Mutations at the interface between a minibinder and a Lactobacillaceae eL8/eL30/eS12/Gadd45 domain protein

The target is a ribosomal protein eL8/eL30/eS12/Gadd45 domain-containing protein from Lactobacillaceae, and the sequence used here may be a single domain of it. The site is a mostly helical surface that combines hydrophobic side chains with positively charged ones.

Target sequence: MGQSNSEQQRVLQLLGLIRRAGQLVTGSELVLRGIQKEQVNYVFVASDSSATTRKQFTDKCNSHKIELSFDFNRTQLSVAIGIQRSVVAVTGKGFSKKIAQLLK

Starting minibinder, 73 residues: SDEAREFFRNLLGADESEYAGYYPELARAEPGSLSAEELAAYLRVVEEYLIREYGFSPEEAREFTDLIARRAQ

Predicted complex (target, then binder):
């Protein structure tokens, strides 16, 4: 069952706070490094990213058993965190667990 | 900005029954620009927001706001 629009909005608002707490990694290169080092626990890739980008992150997250979401496009992610980004990842386990709960 | 200063001025005077009206702006606030009094009020509202809207325990919410406070220095 998909999540409601209000649950998606709650995740977007939480991402802004997560960034302020220093528990957000942004940008494709830094997120890929974070996945490889298993320092991130939830990854967002913009739904409007290229098929190549989506496959790259899907393969990498699957290999490391890291949660991945395509629920938000670039504009939504960028507005939520206050900088222009297509790829964003959460380092904090507590926030990652909450996000997983909200997006189920 | 003038909007940010007004937001925090109003927040300082708000009681808990009014906190929900501030939630949309919490993620956009820059804690490092706040006075100690403003930061304390902001963190109190963020803590309540995390508990009420996300179901974090008081301990988890406190850990989160401590992280924000450290970055605001």
């Amino acid at each position: 069952m998909g999540q409601s629009n209000s649950e998606q909005q709650r995740v977007l608002q939480l991402l802004g706070l997560i960034r302020r707490a220093g528990q957000l990694v942004t940008g494709s290169e830094l997120v890929l490094r974070g996945i490889q080092k298993e320092q991130v626990n939830y990854v967002f890739v913009a739904s409007d990213s290229s098929a190549t980008t989506r496959k790259q992150f899907t393969d990498k997250c699957n290999s490391h058993k890291i949660e991945l979401s395509f629920d938000f496009n670039r504009t939504q992610l960028s507005v939520a965190i206050g900088i222009q980004r297509s790829v964003v990842a959460v380092t904090g386990k507590g926030f990652s667990k909450k996000i997983a709960q909200l997006l189920k | 900005s003038d909007e940010a200063r007004e937001f925090f001025r109003n927040l300082l005077g708000a009681d808990e029954s009014e906190y929900a009206g501030y939630y949309p702006e919490l993620a956009r606030a820059e804690p490092g620009s706040l006075s100690a009094e403003e930061l304390a009020a902001y963190l109190r509202v963020v803590e309540e927001y995390l508990i009420r809207e996300y179901g974090f325990s008081p301990e988890e919410a406190r850990e989160f706001t401590d992280l924000i406070a450290r970055r605001a220095q």

The site includes the target's stretch from Arg10 to Gln23, together with its Phe95, Lys98 and Leu102. Initially, the end of binder helix 2 and the following loop meet target Arg20, while helix 3 lies against target Arg10, Leu14 and Leu17, and helix 4 covers the area around target Ala21. All structures and all changes in binding described here are computational predictions, and none has been checked by experiment. Each round mutates the best design so far, called the template.

In round 1, A29V + R71N scores above the starting design and becomes the template. Binder residue 29, in the loop after helix 2, hydrogen bonds to target Arg20 through its backbone whether it is alanine or valine. In helix 4, the shorter Asn71 preserves the hydrogen bond to the backbone of target Arg20, and its packing shifts from target Ala21 and Gly22 to Arg20 and Ala21. Removing a positive charge near the target's arginines may help, although the effects of the two mutations cannot be separated.

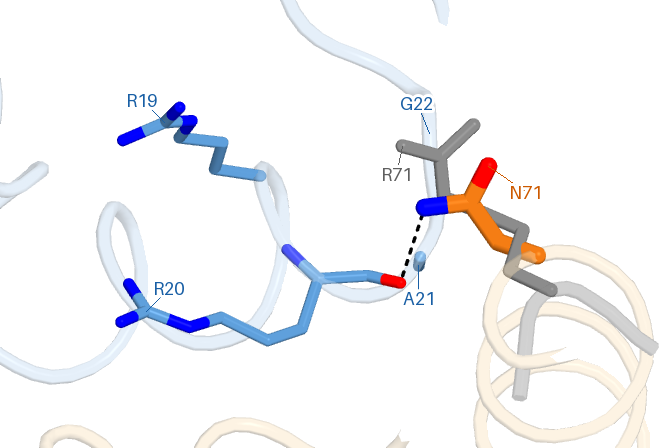
R71N is shown with target Arg19, Arg20, Ala21 and Gly22, with the old side chain in gray, the new one in orange and target residues in blue. Each close-up shows one of several predicted models, with close polar atoms joined by dashes; only those that persist from model to model count as bonds in the text.

Round 2 tests L67H, which is predicted to be deleterious. Leu67, in binder helix 4, rests against target Ala21 and Phe95. Histidine keeps the former contact but exchanges the latter for packing and a hydrogen bond with target Gln23. The polar contact apparently does not compensate for the hydrophobic one, and leucine is retained.

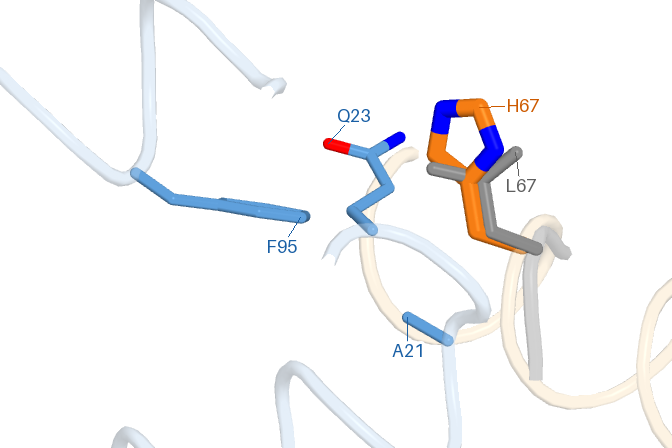
L67H is shown with target Ala21, Gln23 and Phe95.

In round 3, E53Y scores far below the template. Either residue at this helix 3 position makes a backbone hydrogen bond to target Arg10. Elsewhere, binder Ala27 loses target Leu17, while binder Tyr22 and Gly55 gain contacts with target Gln13 and Lys98, respectively. These shifts do not explain so large a drop, though a negative charge may be useful near the basic target Arg10.

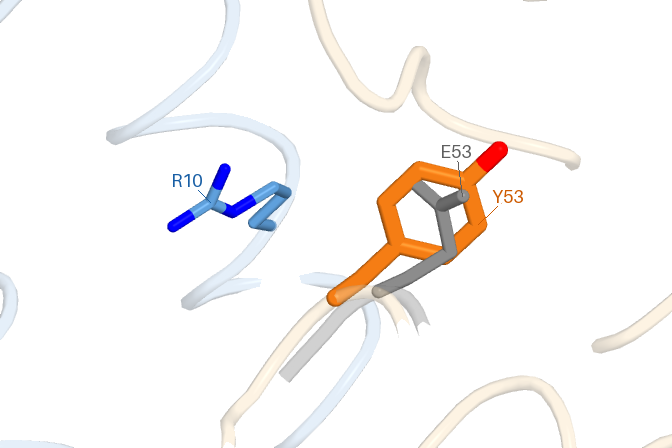
E53Y is shown with target Arg10.

Y54A + L67I, in round 4, underperforms in silico. Tyr54 of binder helix 3 lies against target Arg10, Leu14 and Leu102 and hydrogen bonds to the backbone of that arginine, whereas alanine only grazes the surface. Binder Ile67 trades target Phe95 for Gln23. Loss of the large ring is a plausible cause, despite a new salt bridge from binder Glu53 to target Arg10, but the isoleucine may also contribute.

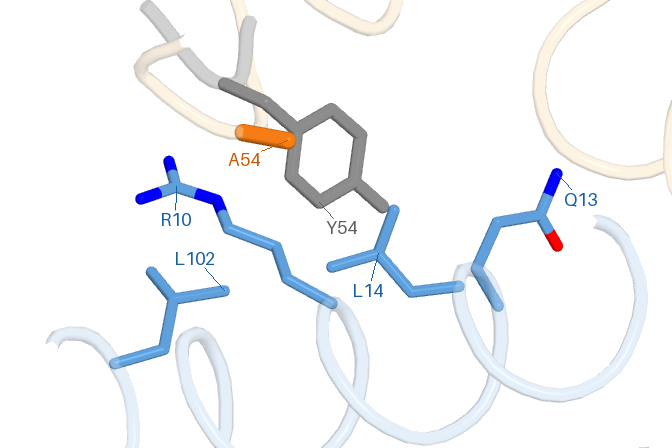
Y54A is shown with target Arg10, Gln13, Leu14 and Leu102.

Round 5 introduces R9L + A27L, which is predicted to be neutral and is not carried forward. Binder position 9, in helix 1, has no persistent target contact in either form. In helix 2, Leu27 keeps the backbone hydrogen bond to target Arg20 and the contact with target Leu17 but loses target Gly16. The added hydrophobic bulk finds no new partner.

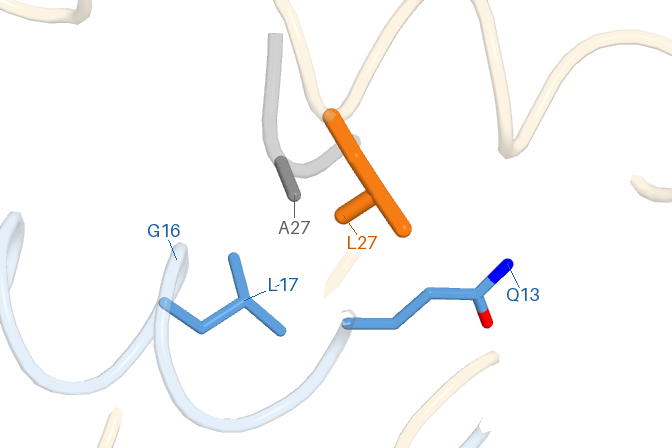
A27L is shown with target Gln13, Gly16 and Leu17.

With Y49Q in round 6, the design is predicted to bind better and becomes the template. Tyr49, in binder helix 3, hydrogen bonds to target Gln13 and touches target Leu17, whereas glutamine holds no stable contact. Binder Val46 now reaches target Leu17, binder Arg28 gains a backbone hydrogen bond to target Arg20, and binder Ala27 leaves target Gly16 and Leu17. The benefit therefore seems indirect, perhaps because removing the ring lets neighboring residues settle more favorably.

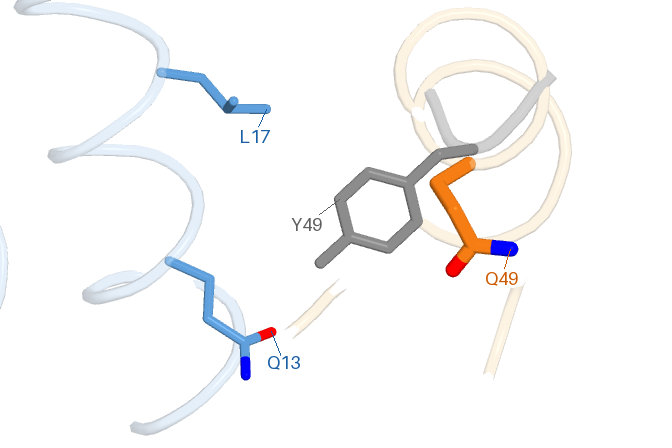
Y49Q is shown with target Gln13 and Leu17.

In round 7, V29I + Y54L is predicted to be strongly deleterious. Binder Ile29 preserves the backbone hydrogen bond to target Arg20. Binder Leu54 still meets target Arg10 and Leu14, but it loses the tyrosine's hydrogen bonds and its reach to target Lys98 and Leu102. This suggests that hydrophobicity alone is insufficient at position 54, although neither mutation is tested separately.

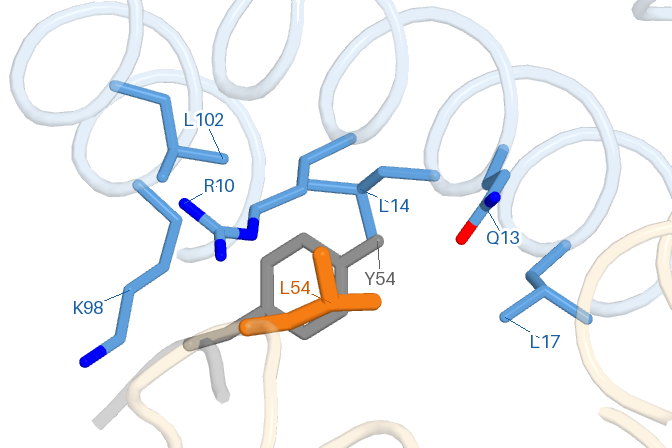
Y54L is shown with target residues including Arg10, Leu14, Lys98 and Leu102.

Round 8 combines F8M + E25R + A27G, which outperforms the template in silico and replaces it. Binder positions 8 and 25, in helices 1 and 2, make no lasting target contact before or after. Gly27 gives up the alanine's contact with target Gln13 but keeps the backbone hydrogen bond to target Arg20, which needs no side chain. Binder Arg28 loses its bond to target Arg20, and binder Glu30 loses a salt bridge with target Arg19. The contacts do not account for the gain, and no single mutation can be credited.

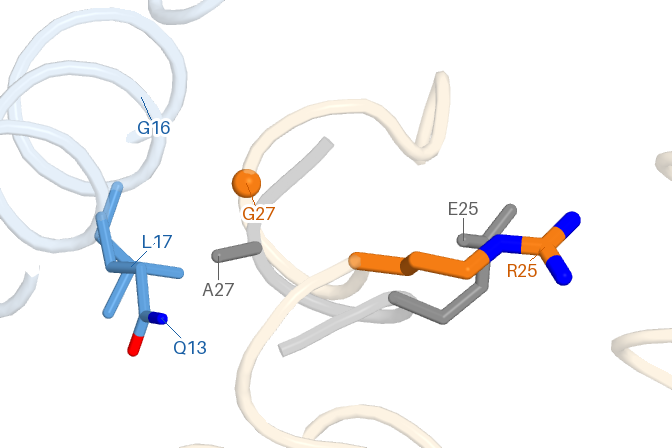
A27G and E25R are shown with target Gln13, Gly16 and Leu17.

Q49H, in round 9, scores below the template. Both glutamine and histidine only brush target Gln13 and Leu17, and binder Pro24 gains a contact with that same Gln13, so the contacts offer little explanation. Since glutamine is also favored over tyrosine, a flexible side chain may suit this position better than a rigid ring.

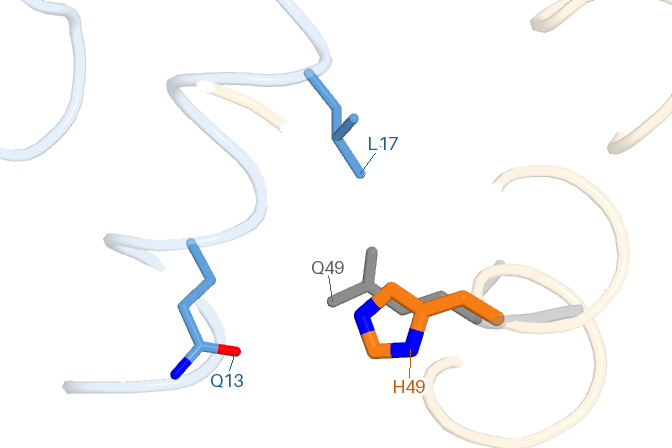
Q49H is shown with target Gln13 and Leu17.

In round 10, the variant G27L + E30A + E48D is predicted to bind much worse. Binder Leu27 lies against target Gln13 and Leu17 but lacks the backbone hydrogen bond to target Arg20, and Ala30 in the adjoining loop cannot form the glutamate's salt bridge with that arginine. Binder residue 48, in helix 3, has no steady partner on the target either way. A weaker hold on target Arg20 is a likely explanation, since Leu27 keeps its hydrogen bond in the neutral variant of round 5.

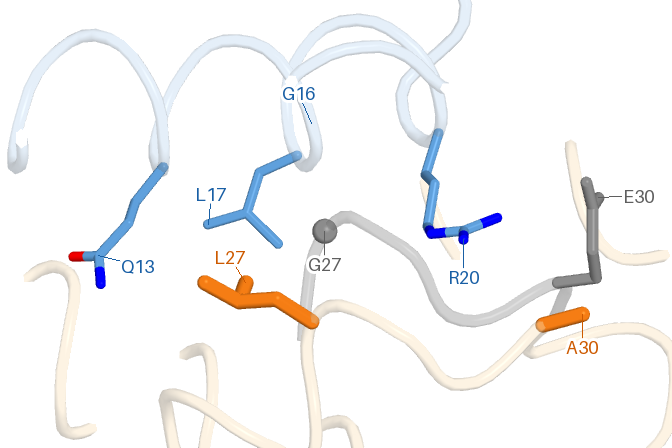
G27L and E30A are shown with target Gln13, Gly16, Leu17 and Arg20.

Round 11 tests G27D + F56M, which underperforms in silico by a wide margin. Binder Asp27 retains the backbone bond to target Arg20 and adds contact with target Gln13. In the loop after binder helix 3, Phe56 sits against target Phe95 and Lys98, whereas methionine reaches only the former, and binder Tyr54 also stops packing against the lysine. A flat ring may cover the lysine's aliphatic stem better, but a cost from the aspartate cannot be excluded.

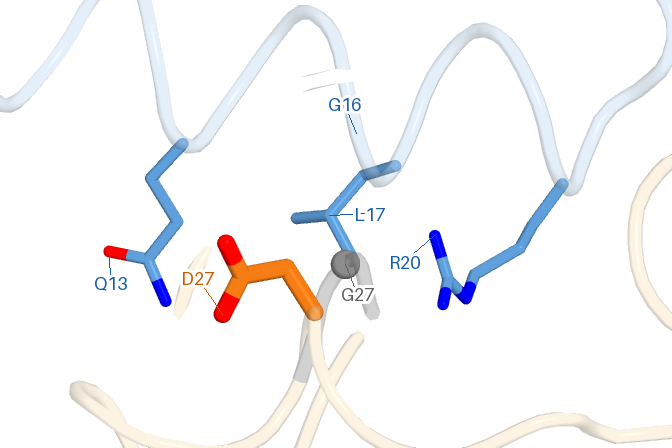
G27D is shown with target Gln13, Gly16, Leu17 and Arg20.

G27N + Q49H + F64W, in round 12, is predicted to be deleterious. Binder Asn27 and His49 both gain hydrogen bonds with target Gln13, and the asparagine also settles against target Gly16 and Arg20. In helix 4, Trp64 contacts target Phe95 as the phenylalanine does, while Asn71 loses target Ala21. Because Q49H is unfavorable alone, it may explain part of the decline, which occurs despite the added hydrogen bonds.

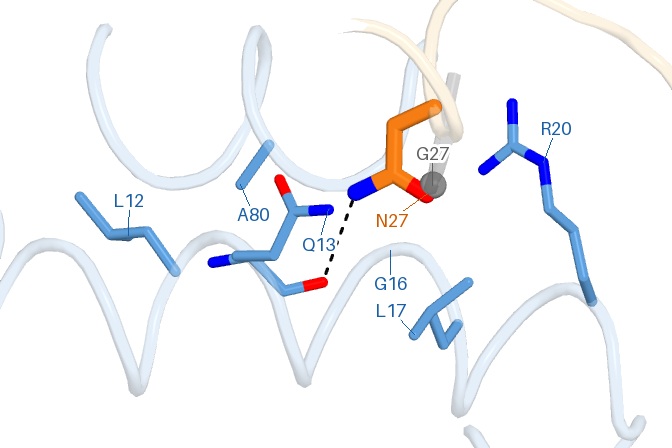
G27N is shown with target residues including Gln13, Gly16, Leu17 and Arg20.

In round 13, E30F + F56H + L67F scores far below the template. The variant cannot be placed reliably on the target, so its contacts are unknown. The mutations remove the acid that pairs with target Arg20, put a more polar ring at the position facing target Phe95 and Lys98, and enlarge the residue next to target Ala21. Any of these could be responsible.

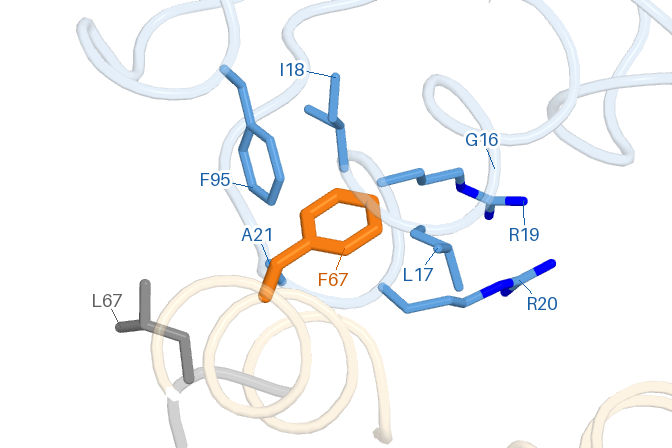
L67F is shown with target residues including Leu17, Ala21 and Phe95, with the variant superimposed on the template's pose.

Round 14 introduces R28S + Y54R + F64R, which is predicted to be strongly deleterious. Again, the modelled complex is too uncertain to interpret. In the template, binder Arg28 only skims target Arg20, Val79 and Ala80, whereas binder Tyr54 and Phe64 cover hydrophobic target residues. Replacing these rings with arginines plausibly sacrifices packing and brings positive charge toward an already basic surface.

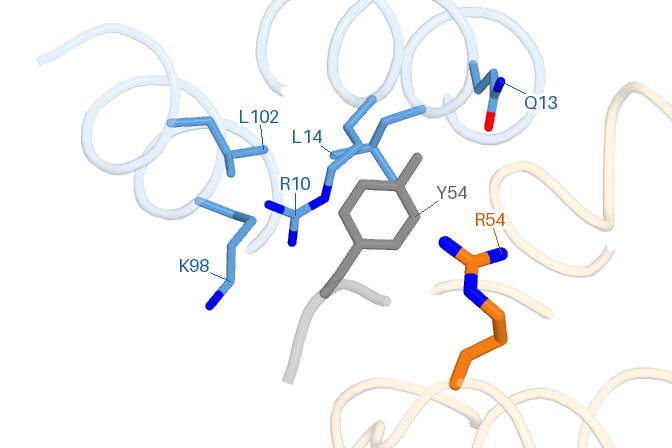
Y54R is shown with target Arg10, Gln13, Leu14, Lys98 and Leu102, with the variant superimposed on the template's pose.

In round 15, L26I + P31E underperforms in silico. Binder residue 26, in helix 2, remains in marginal contact with target Leu17. In the loop, Glu31 keeps the proline's contact with target Arg20 and adds a salt bridge to it, while binder Asn71 loses target Ala21. The new charge pair looks favorable, so the cost may lie in losing the proline's rigidity or in placing a beta-branched residue in a helix.

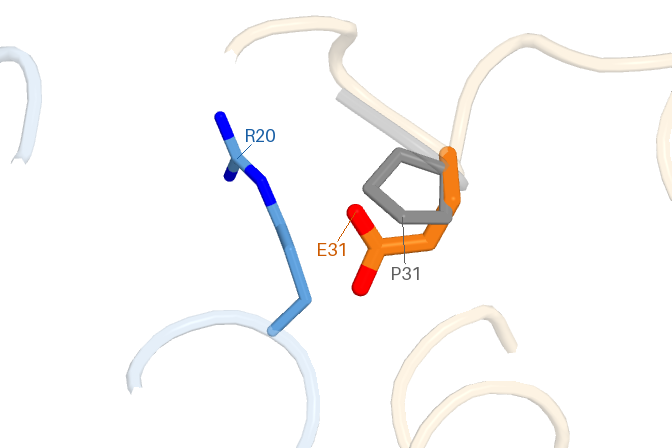
P31E is shown with target Arg20.

The round 16 variant, Y23S + F64R, is predicted to bind worse. In binder helix 2, Tyr23 hardly reaches target Gln13, while Ser23 forms a backbone hydrogen bond to it. Binder Arg64 still lies against target Phe95. No lost contact explains the result, but phenylalanine may be the better partner for that ring, or the tyrosine may support the binder's own fold.

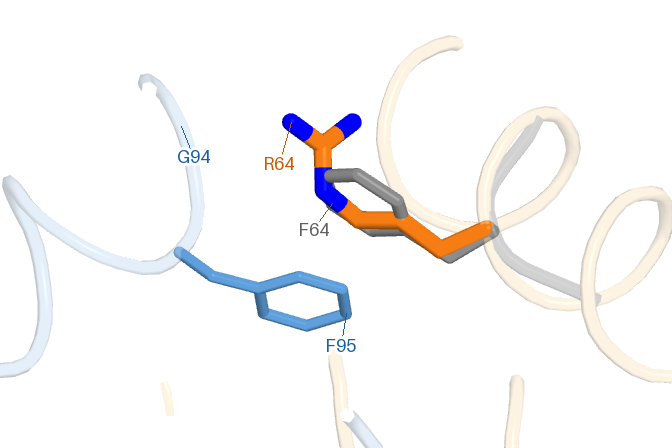
F64R is shown with target Gly94 and Phe95.

In round 17, G27D + E53L + L67R scores far below the template. Binder Asp27 keeps the backbone bond to target Arg20, and binder Leu53 touches target Arg10 but no longer hydrogen bonds to it. Binder Arg67 stays against target Ala21, placing a charged residue on a nonpolar one. The outcome agrees with the earlier single mutations at positions 53 and 67, although it cannot be divided among the three changes.

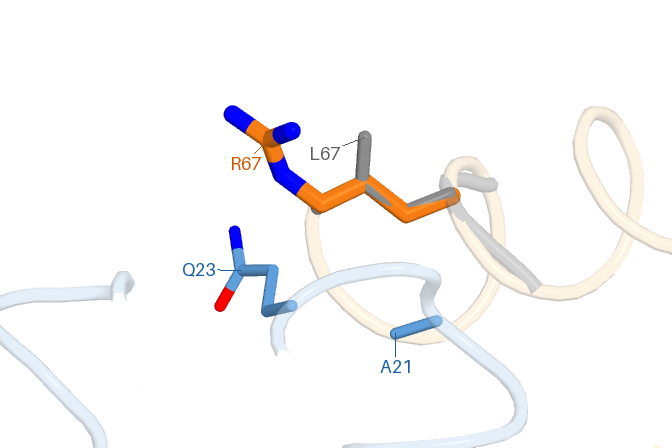
L67R is shown with target Ala21 and Gln23.

The best design overall is the template from round 8, which carries F8M + E25R + A27G + A29V + Y49Q + R71N. It scores far above the starting design, and its interface is predicted with confidence.

Final sequence: SDEAREFMRNLLGADESEYAGYYPRLGRVEPGSLSAEELAAYLRVVEEQLIREYGFSPEEAREFTDLIARNAQ

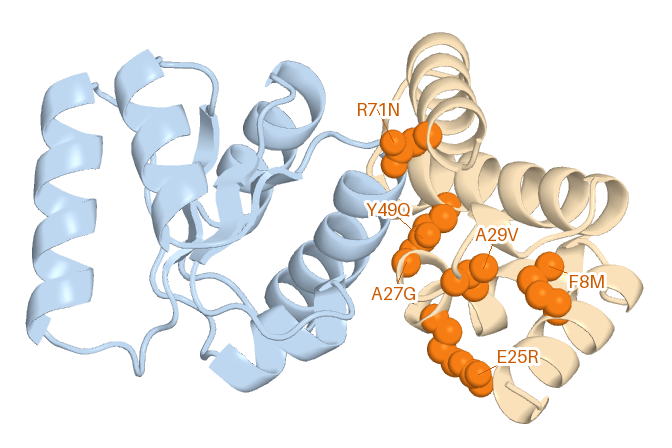
The final complex is shown with the target in pale blue, the binder in pale orange and the side chains that differ from the start as orange spheres.

The predictions favor a binder that covers the target's hydrophobic surface with aromatic residues. Binder Tyr54 spans target Arg10, Leu14, Lys98 and Leu102 while hydrogen bonding to the target backbone, and binder Phe56 and Phe64 meet target Phe95. Every variant replacing one of these rings scores lower, though always with other mutations present. Aliphatic residues complete the surface, with binder Val46 on target Leu17 and binder Leu67 and Ile68 on target Ala21.

The models also favor surrounding target Arg20, using the binder's backbone at Gly27 and Val29, an acid at position 30, proline at 31 and a neutral hydrogen-bonding asparagine at 71. Single mutations support glutamate over tyrosine at binder position 53, leucine over histidine at 67, and glutamine over tyrosine or histidine at 49. The combined mutations argue, less directly, against arginine at binder positions 54, 64 and 67, and show no advantage for larger residues at 27. A new hydrogen bond or salt bridge is not by itself a sign of better predicted binding, particularly when it displaces existing packing.